Student: The site on this target, an alpha/beta hydrolase, features a loop aspartate that meets both a lysine and a tyrosine of a 74-residue helical minibinder.

The target sequence is: MEHIIFVHSASEQTEHTGSNPLLSTIQAEDYIWHKKSYPRDKGQVYELWVKPLIDSFNEIDDNEPVTLIGHSFGGTVIMKYLTENQVTQPIKQVILIGSPFFGCDEKFSDSNNKLREDAYQFIDVPVTHIQSKDDDRVDIRHQSCWKNAIPDIHLITKENGKHEFHKGIKELNNLLDKSNHS

The starting binder is: MELEPEEFFAYAEIKRILLRQGGFSAEEVREAFERDPELLEAGRRFLRRLEEYGGRFPPAETFEAFLERVRAAR

Backbone model:
């Protein structure tokens, strides 16, 4: 059985805001979804957000593959967790959608959310970062910061979609299609 | 490097094997792939052999031959 752990963005989560419009566009049959609520009330705080992520991993049997999808700060949380911790489950891939690289600019500068300098040494799974040029919350230059830290990261740059991708991402559905994994 | 999606997944799986079972660092793998333009295809042949063994490792001689190719490229 294959699983998806989804970590939503730090914005308000309603039917029409945050990550839910993007989620409604995802075609991911034959996956078990783990979509916990992450604690937004203190802002972007790794130590608080990592707790529901750990709970999701604890609900998954050790030999069952996991795909991780993070929207915005959710992707930052995923990458920091995976590069600082060991998980028992096989990780199939990591997909980051508009995720900020902390340290790239002043807006995203809290050192408690930064990857370690040696994070690249601990990345042994495919990582894809998807972002639009018209993203109004995370500057598109963050893709360069991710590439500098993880030289073999797969970058997908969209012309539009803003930060929230309400109309979906074709490439995301392609990445989740199991027929493309051979 | 610019890879098609299928190639990227193959590259990532080859990297995982090299880091976990081949004793290479992430930088050594990256440098090897930069220096040997045919290394990706060599690794994909190894992955096809691995699949023929039902996802179990093929005979040690097959794995060692691939490791020697990577060592020569780094």
């Amino acid at each position: 059985m294959e699983h998806i752990i989804f970590v939503h963005s730090a914005s308000e989560q309603t039917e029409h805001t945050g990550s839910n419009p993007l989620l409604s566009t995802i075609q991911a049959e034959d996956y078990i979804w783990h979509k916990k609520s992450y604690p937004r009330d203190k802002g972007q705080v790794y130590e608080l957000w990592v707790k529901p992520l750990i709970d999701s991993f604890n609900e998954i049997d050790d030999n069952e593959p996991v795909t991780l999808i993070g929207h915005s700060f959710g992707g930052t949380v995923i990458m920091k967790y995976l590069t600082e911790n060991q998980v028992t489950q096989p990780i199939k891939q990591v997909i980051l959608i508009g995720s900020p690289f902390f340290g790239c600019d002043e807006k995203f500068s809290d050192s408690n959310n930064k990857l370690r300098e040696d994070a690249y040494q601990f990345i042994d799974v495919p990582v894809t970062h998807i972002q639009s040029k018209d993203d109004d919350r995370v500057d598109i230059r963050h893709q360069s910061c991710w590439k500098n830290a993880i030289p073999d990261i797969h970058l997908i740059t969209k012309e539009n979609g803003k930060h929230e991708f309400h109309k979906g991402i074709k490439e995301l559905n392609n990445l989740l299609d199991k027929s493309n994994h051979s | 490097m610019e890879l098609e999606p299928e190639e990227f997944f193959a590259y990532a799986e080859i990297k995982r094997i090299l880091l976990r079972q081949g004793g290479f660092s992430a930088e050594e793998v990256r440098e090897a792939f930069e220096r040997d333009p045919e290394l990706l295809e060599a690794g994909r042949r190894f992955l096809r052999r691995l699949e023929e063994y039902g996802g179990r490792f093929p005979p040690a001689e097959t794995f060692e031959a691939f490791l020697e190719r990577v060592r020569a490229a780094r």

How do the two fit together?

Tutor: The binder's first helix lies across target residues D124, P126, D152 and H154, while its second reaches the target's Y120, Q121 and P151. The structures and every effect on binding are a prediction model's estimates, plausible perhaps, but not measured.

Student: The first swap in the binder is F9→Y. The phenylalanine rests against target Q93, P126 and H181. What does adding a hydroxyl do?

Tutor: It is predicted to be tolerated, with no real gain, so F9 stays. The tyrosine keeps the contacts with target P126 and H181 and hydrogen-bonds to Q93, a bond that may only replace one to water.

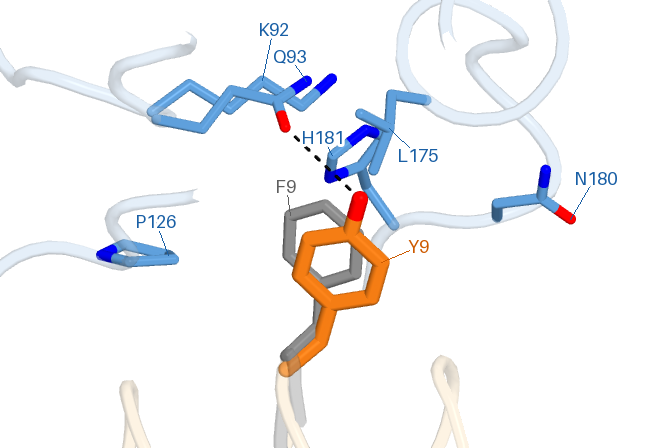
F9→Y near target Q93, P126 and H181, with the old side chain gray, the new one orange and target residues blue. In every panel, a dashed line is a polar contact in that particular model; the discussion ignores those that don't recur across predictions.

Student: Next door, binder F8 covers target P126, V127 and H154. What about F8→V?

Tutor: The modelled interaction gets weaker. Valine still touches the target's P126 and H154 but loses V127. Although hydrophobic, it is probably too small to cover the same surface.

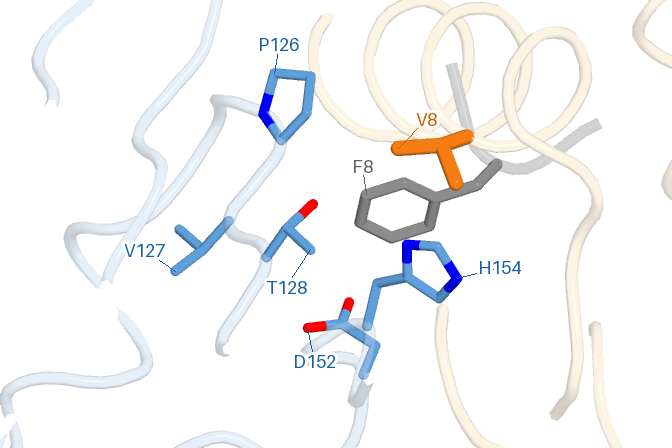
F8→V beside target P126, V127 and H154.

Student: K15→E reverses the charge of a lysine that forms a salt bridge with target D152 and a hydrogen bond to the backbone of target I123. How does that fare?

Tutor: It is predicted to be very damaging, and the binder has no reliable placement. Glutamate cannot donate that hydrogen bond and would likely be repelled by the aspartate.

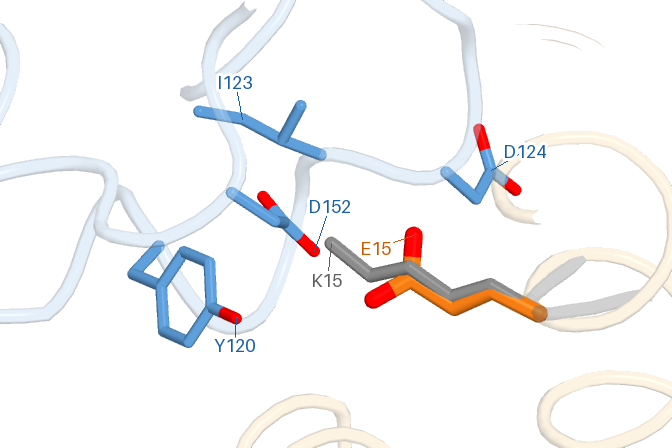
K15→E laid onto the earlier design's pose, near target I123 and D152.

Student: Binder Y11 lies against target D152 too, and hydrogen-bonds to it. What happens with Y11→D?

Tutor: That underperforms badly in silico, leaving the binding geometry uncertain. Losing the ring and bringing another acid close to the target's aspartate could both contribute.

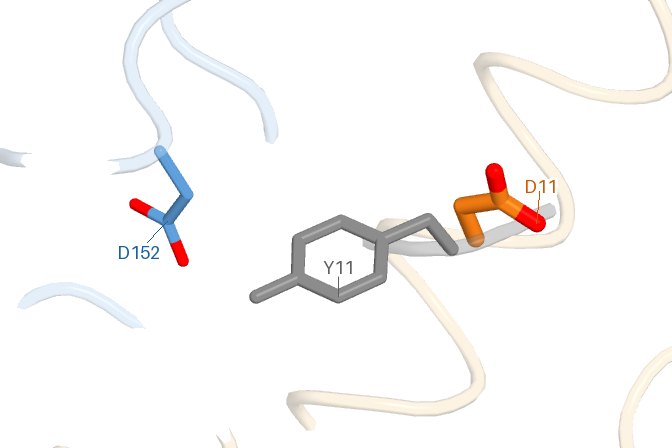
Y11→D laid onto the earlier design's pose, beside target D152.

Student: The next step is M1→S/F8→H/I17→F. Of the old residues, only F8 steadily touches the target, at P126, V127 and H154. What is the result?

Tutor: The combination is predicted to be harmful, and no dependable pose emerges. A more polar ring at position 8 may suit that patch less well, but the other swaps could share the blame.

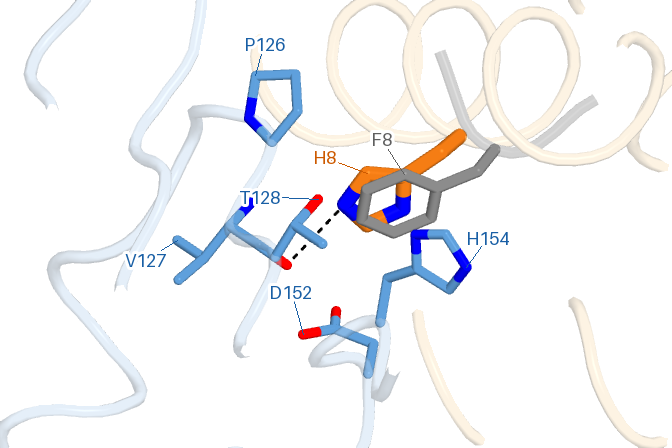
F8→H near target P126, V127 and H154.

Student: In the second helix, binder A26 sits against target Y120 and Q121, its backbone hydrogen-bonded to the latter. What does A26→L do?

Tutor: The modelled interaction gets much weaker, with no clear docking arrangement. The helix probably approaches too closely here to accommodate leucine.

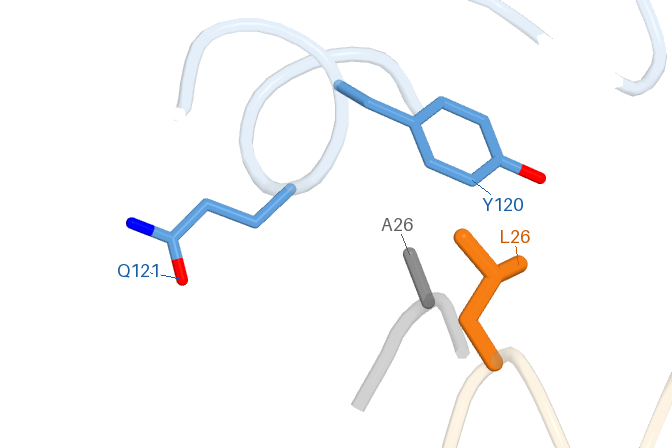
A26→L beside target Y120 and Q121.

Student: E6→D/R20→P/A26→M changes that alanine along with binder E6, which touches target S182, and binder R20, which forms a salt bridge with target D124. And this set?

Tutor: It is predicted to be highly damaging, and the binder cannot be placed with confidence. Proline removes the charge and may distort the first helix, while methionine may crowd position 26. This step cannot separate those effects.

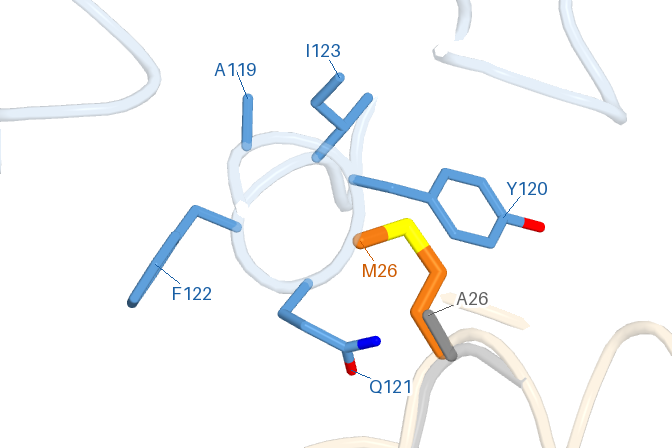
A26→M laid onto the earlier design's pose, near target Y120 and Q121.

Student: So we are still working from the starting binder. Its L19 only grazes target I123 and D124. What comes of L19→M?

Tutor: It outperforms the start by a wide margin in silico and becomes the best design so far. Methionine settles against target D124, while binder A26 loses its backbone hydrogen bond to target Q121. A flexible, unbranched chain may fit better, though the contacts hardly explain so large a gain.

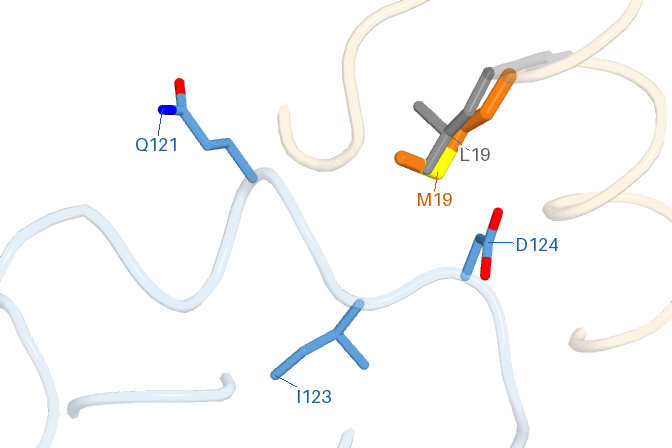
L19→M beside target I123 and D124.

Student: With M19 in place, what about P5→D/R20→K/R30→H? Binder P5 has no steady partner, R20 pairs with target D124, and R30 leans on target P151 and D152.

Tutor: Together they are predicted to be harmless but no improvement, so none is kept. The new aspartate hydrogen-bonds to target H154, lysine preserves the salt bridge, and histidine touches the same pair as arginine. Much of the chemistry seems simply to be conserved.

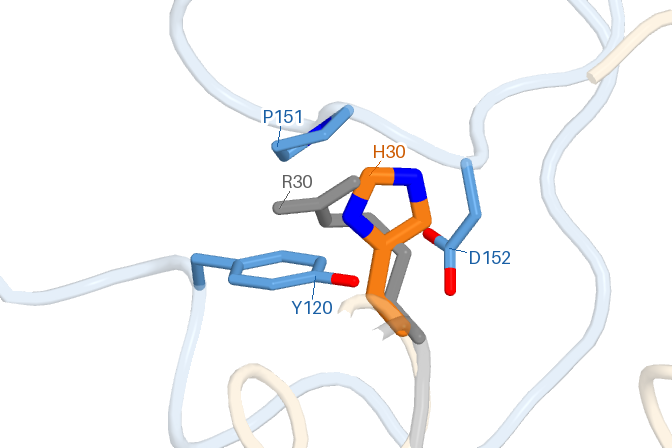
R30→H near target P151 and D152.

Student: P5→K/E27→D/R30→F revisits two of those positions and adds binder E27, which just brushes target Y120. How does it compare?

Tutor: This set is predicted to be advantageous, and all three swaps carry forward. Binder K5 reaches target L175, D27 rests on target Y120 and hydrogen-bonds to Q121, and F30 lies over target P151 and D152. Binder A26 also gains contact with target Q121. Aromatic rings often pack well on proline, but no single swap can take the credit.

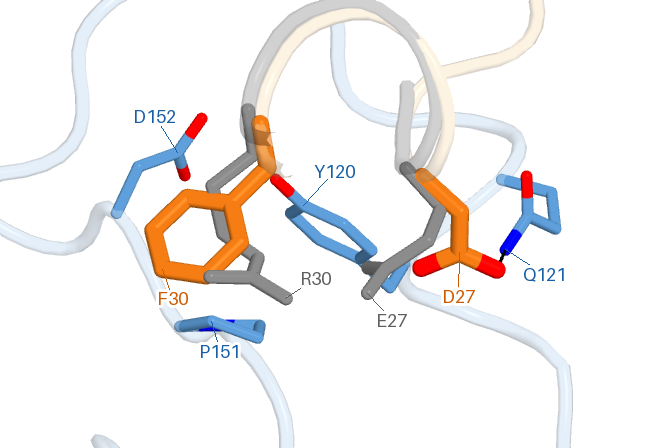
R30→F and E27→D with target Y120, Q121, P151 and D152.

Student: K15→R keeps the positive charge facing target D152 and the backbone of target I123. Does the shape matter?

Tutor: Apparently so: the modelled interaction gets weaker, and lysine stays. Arginine retains both interactions and adds packing and a hydrogen bond with target Y120, so the contacts don't explain the loss. Its larger head may fit with some strain.

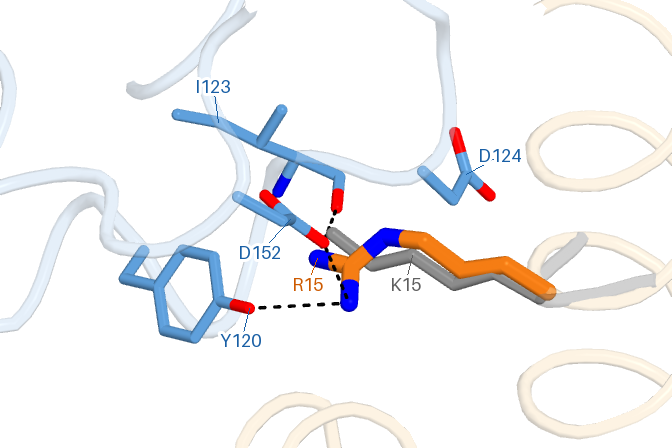
K15→R among target Y120, I123 and D152.

Student: And F30→E, replacing the ring that lies on target P151 and D152?

Tutor: It severely underperforms the best design so far in silico. Glutamate touches only target P151, and binder A26 no longer packs against target Q121. Arginine, histidine and phenylalanine all appear workable here, which points to repulsion from the target's D152.

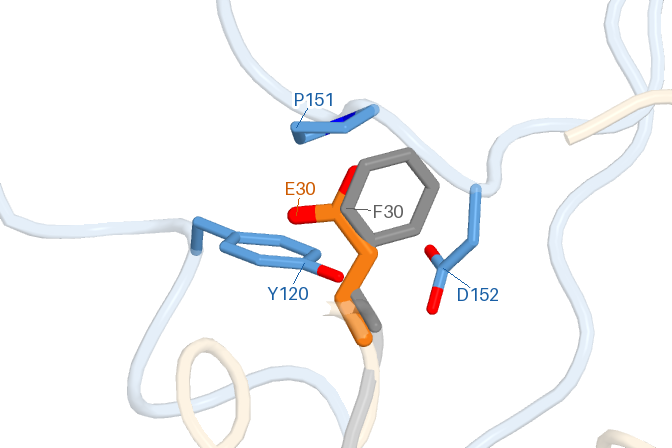
F30→E near target P151 and D152.

Student: Binder F9 now contacts target Q93, P126, L175 and H181. What follows from F9→S?

Tutor: That swap is predicted to be very harmful. Serine makes no lasting contact with the target. Since tyrosine is tolerated, a large ring seems to be what bridges this surface.

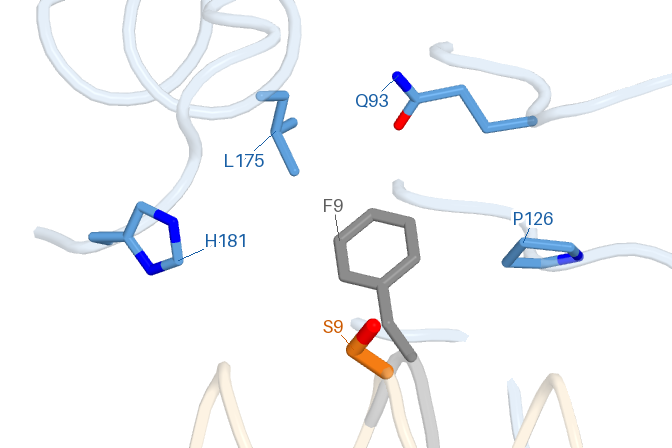
F9→S with target Q93, P126, L175 and H181.

Student: D27→K flips the charge of the residue that touches target Y120 and hydrogen-bonds to target Q121. What changes?

Tutor: Very little: it is predicted to be tolerated, though D27 is retained. Lysine only skims target Y120 and loses the hydrogen bond, suggesting that those contacts contribute little.

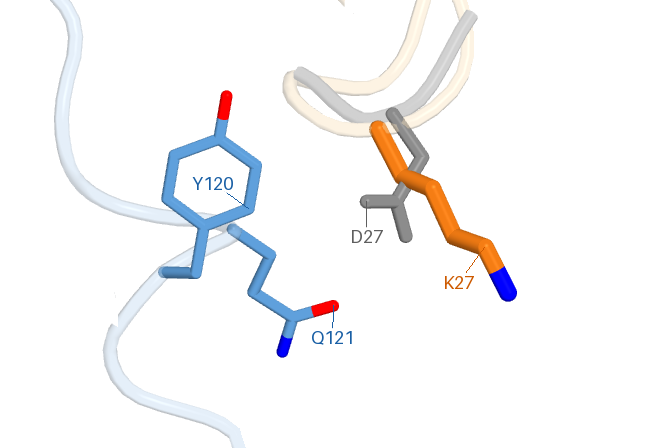
D27→K beside target Y120 and Q121.

Student: What about F8→S/K15→L/E51→Q? Binder F8 lies on target P126 and H154, K15 engages target I123 and D152, and E51, in the binder's third helix, has no steady target contact.

Tutor: The modelled interaction gets far weaker, and no trustworthy pose remains. Losing both the ring and the charge is the likely cause, in line with the single swaps at positions 8 and 15, though their shares are unknown.

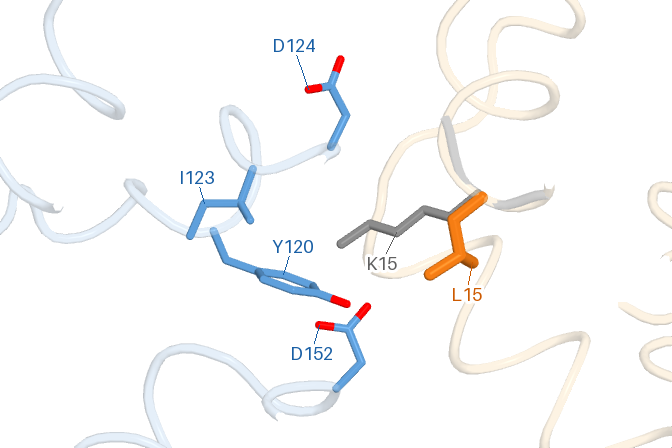
K15→L laid onto the earlier design's pose, near target I123 and D152.

Student: Binder K5 rests on target L175. How does K5→F do?

Tutor: It performs about the same in silico, so it is not adopted. The ring touches target L175 and N180, but the added contact brings no evident benefit.

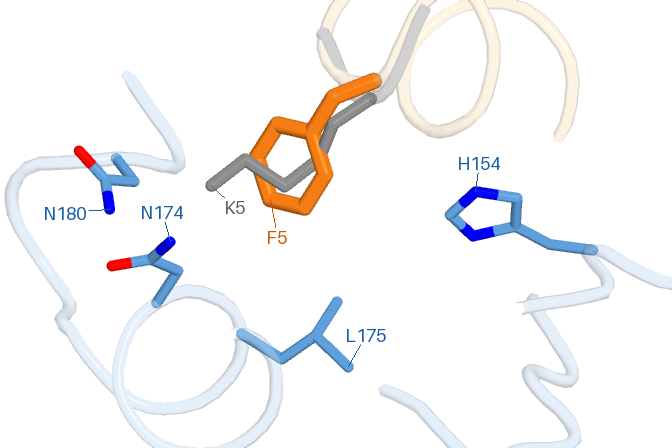
K5→F near target L175 and N180.

Student: And K5→L, replacing that same lysine on target L175?

Tutor: It is predicted to be helpful and is kept. Leucine nestles against target N174 and L175, while binder F9 gives up its contact with L175. Since phenylalanine brings no gain, shape probably matters as well as hydrophobicity.

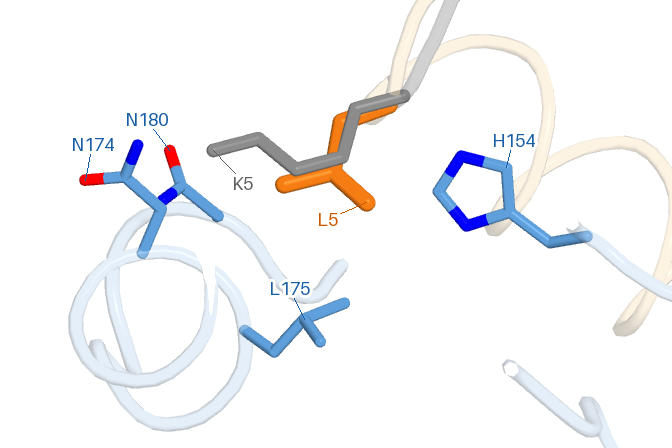
K5→L beside target N174 and L175.

Student: Which design comes out best overall?

Tutor: The one carrying P5→L/L19→M/E27→D/R30→F. It far outperforms the start in silico, and its interface is confidently predicted.

Its sequence is: MELELEEFFAYAEIKRILMRQGGFSADEVFEAFERDPELLEAGRRFLRRLEEYGGRFPPAETFEAFLERVRAAR

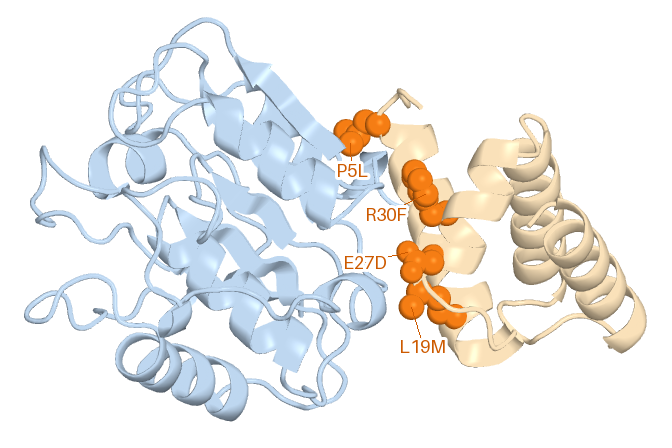
The final complex, with the target pale blue, the binder pale orange and the side chains from P5→L/L19→M/E27→D/R30→F as orange spheres.

Student: So what does this target want from a binder?

Tutor: The predictions favor two anchors on the binder's first helix. One is polar, with K15 and Y11 meeting target D152, and lysine preferred to arginine. The other is aromatic, with large rings at binder positions 8 and 9 around target P126.

Around these, they favor methionine at binder position 19 against target D124, leucine at 5 against target N174 and L175, and a small alanine at 26 against target Y120 and Q121. Phenylalanine at 30 appears to suit target P151, though its gain is seen only alongside other swaps. Position 27 accepts either charge, and position 20 can pair with target D124 through arginine or lysine.

They argue against acids at binder positions 11, 15 and 30, all near target D152, against shrinking the rings at 8 and 9, and against bulk at 26.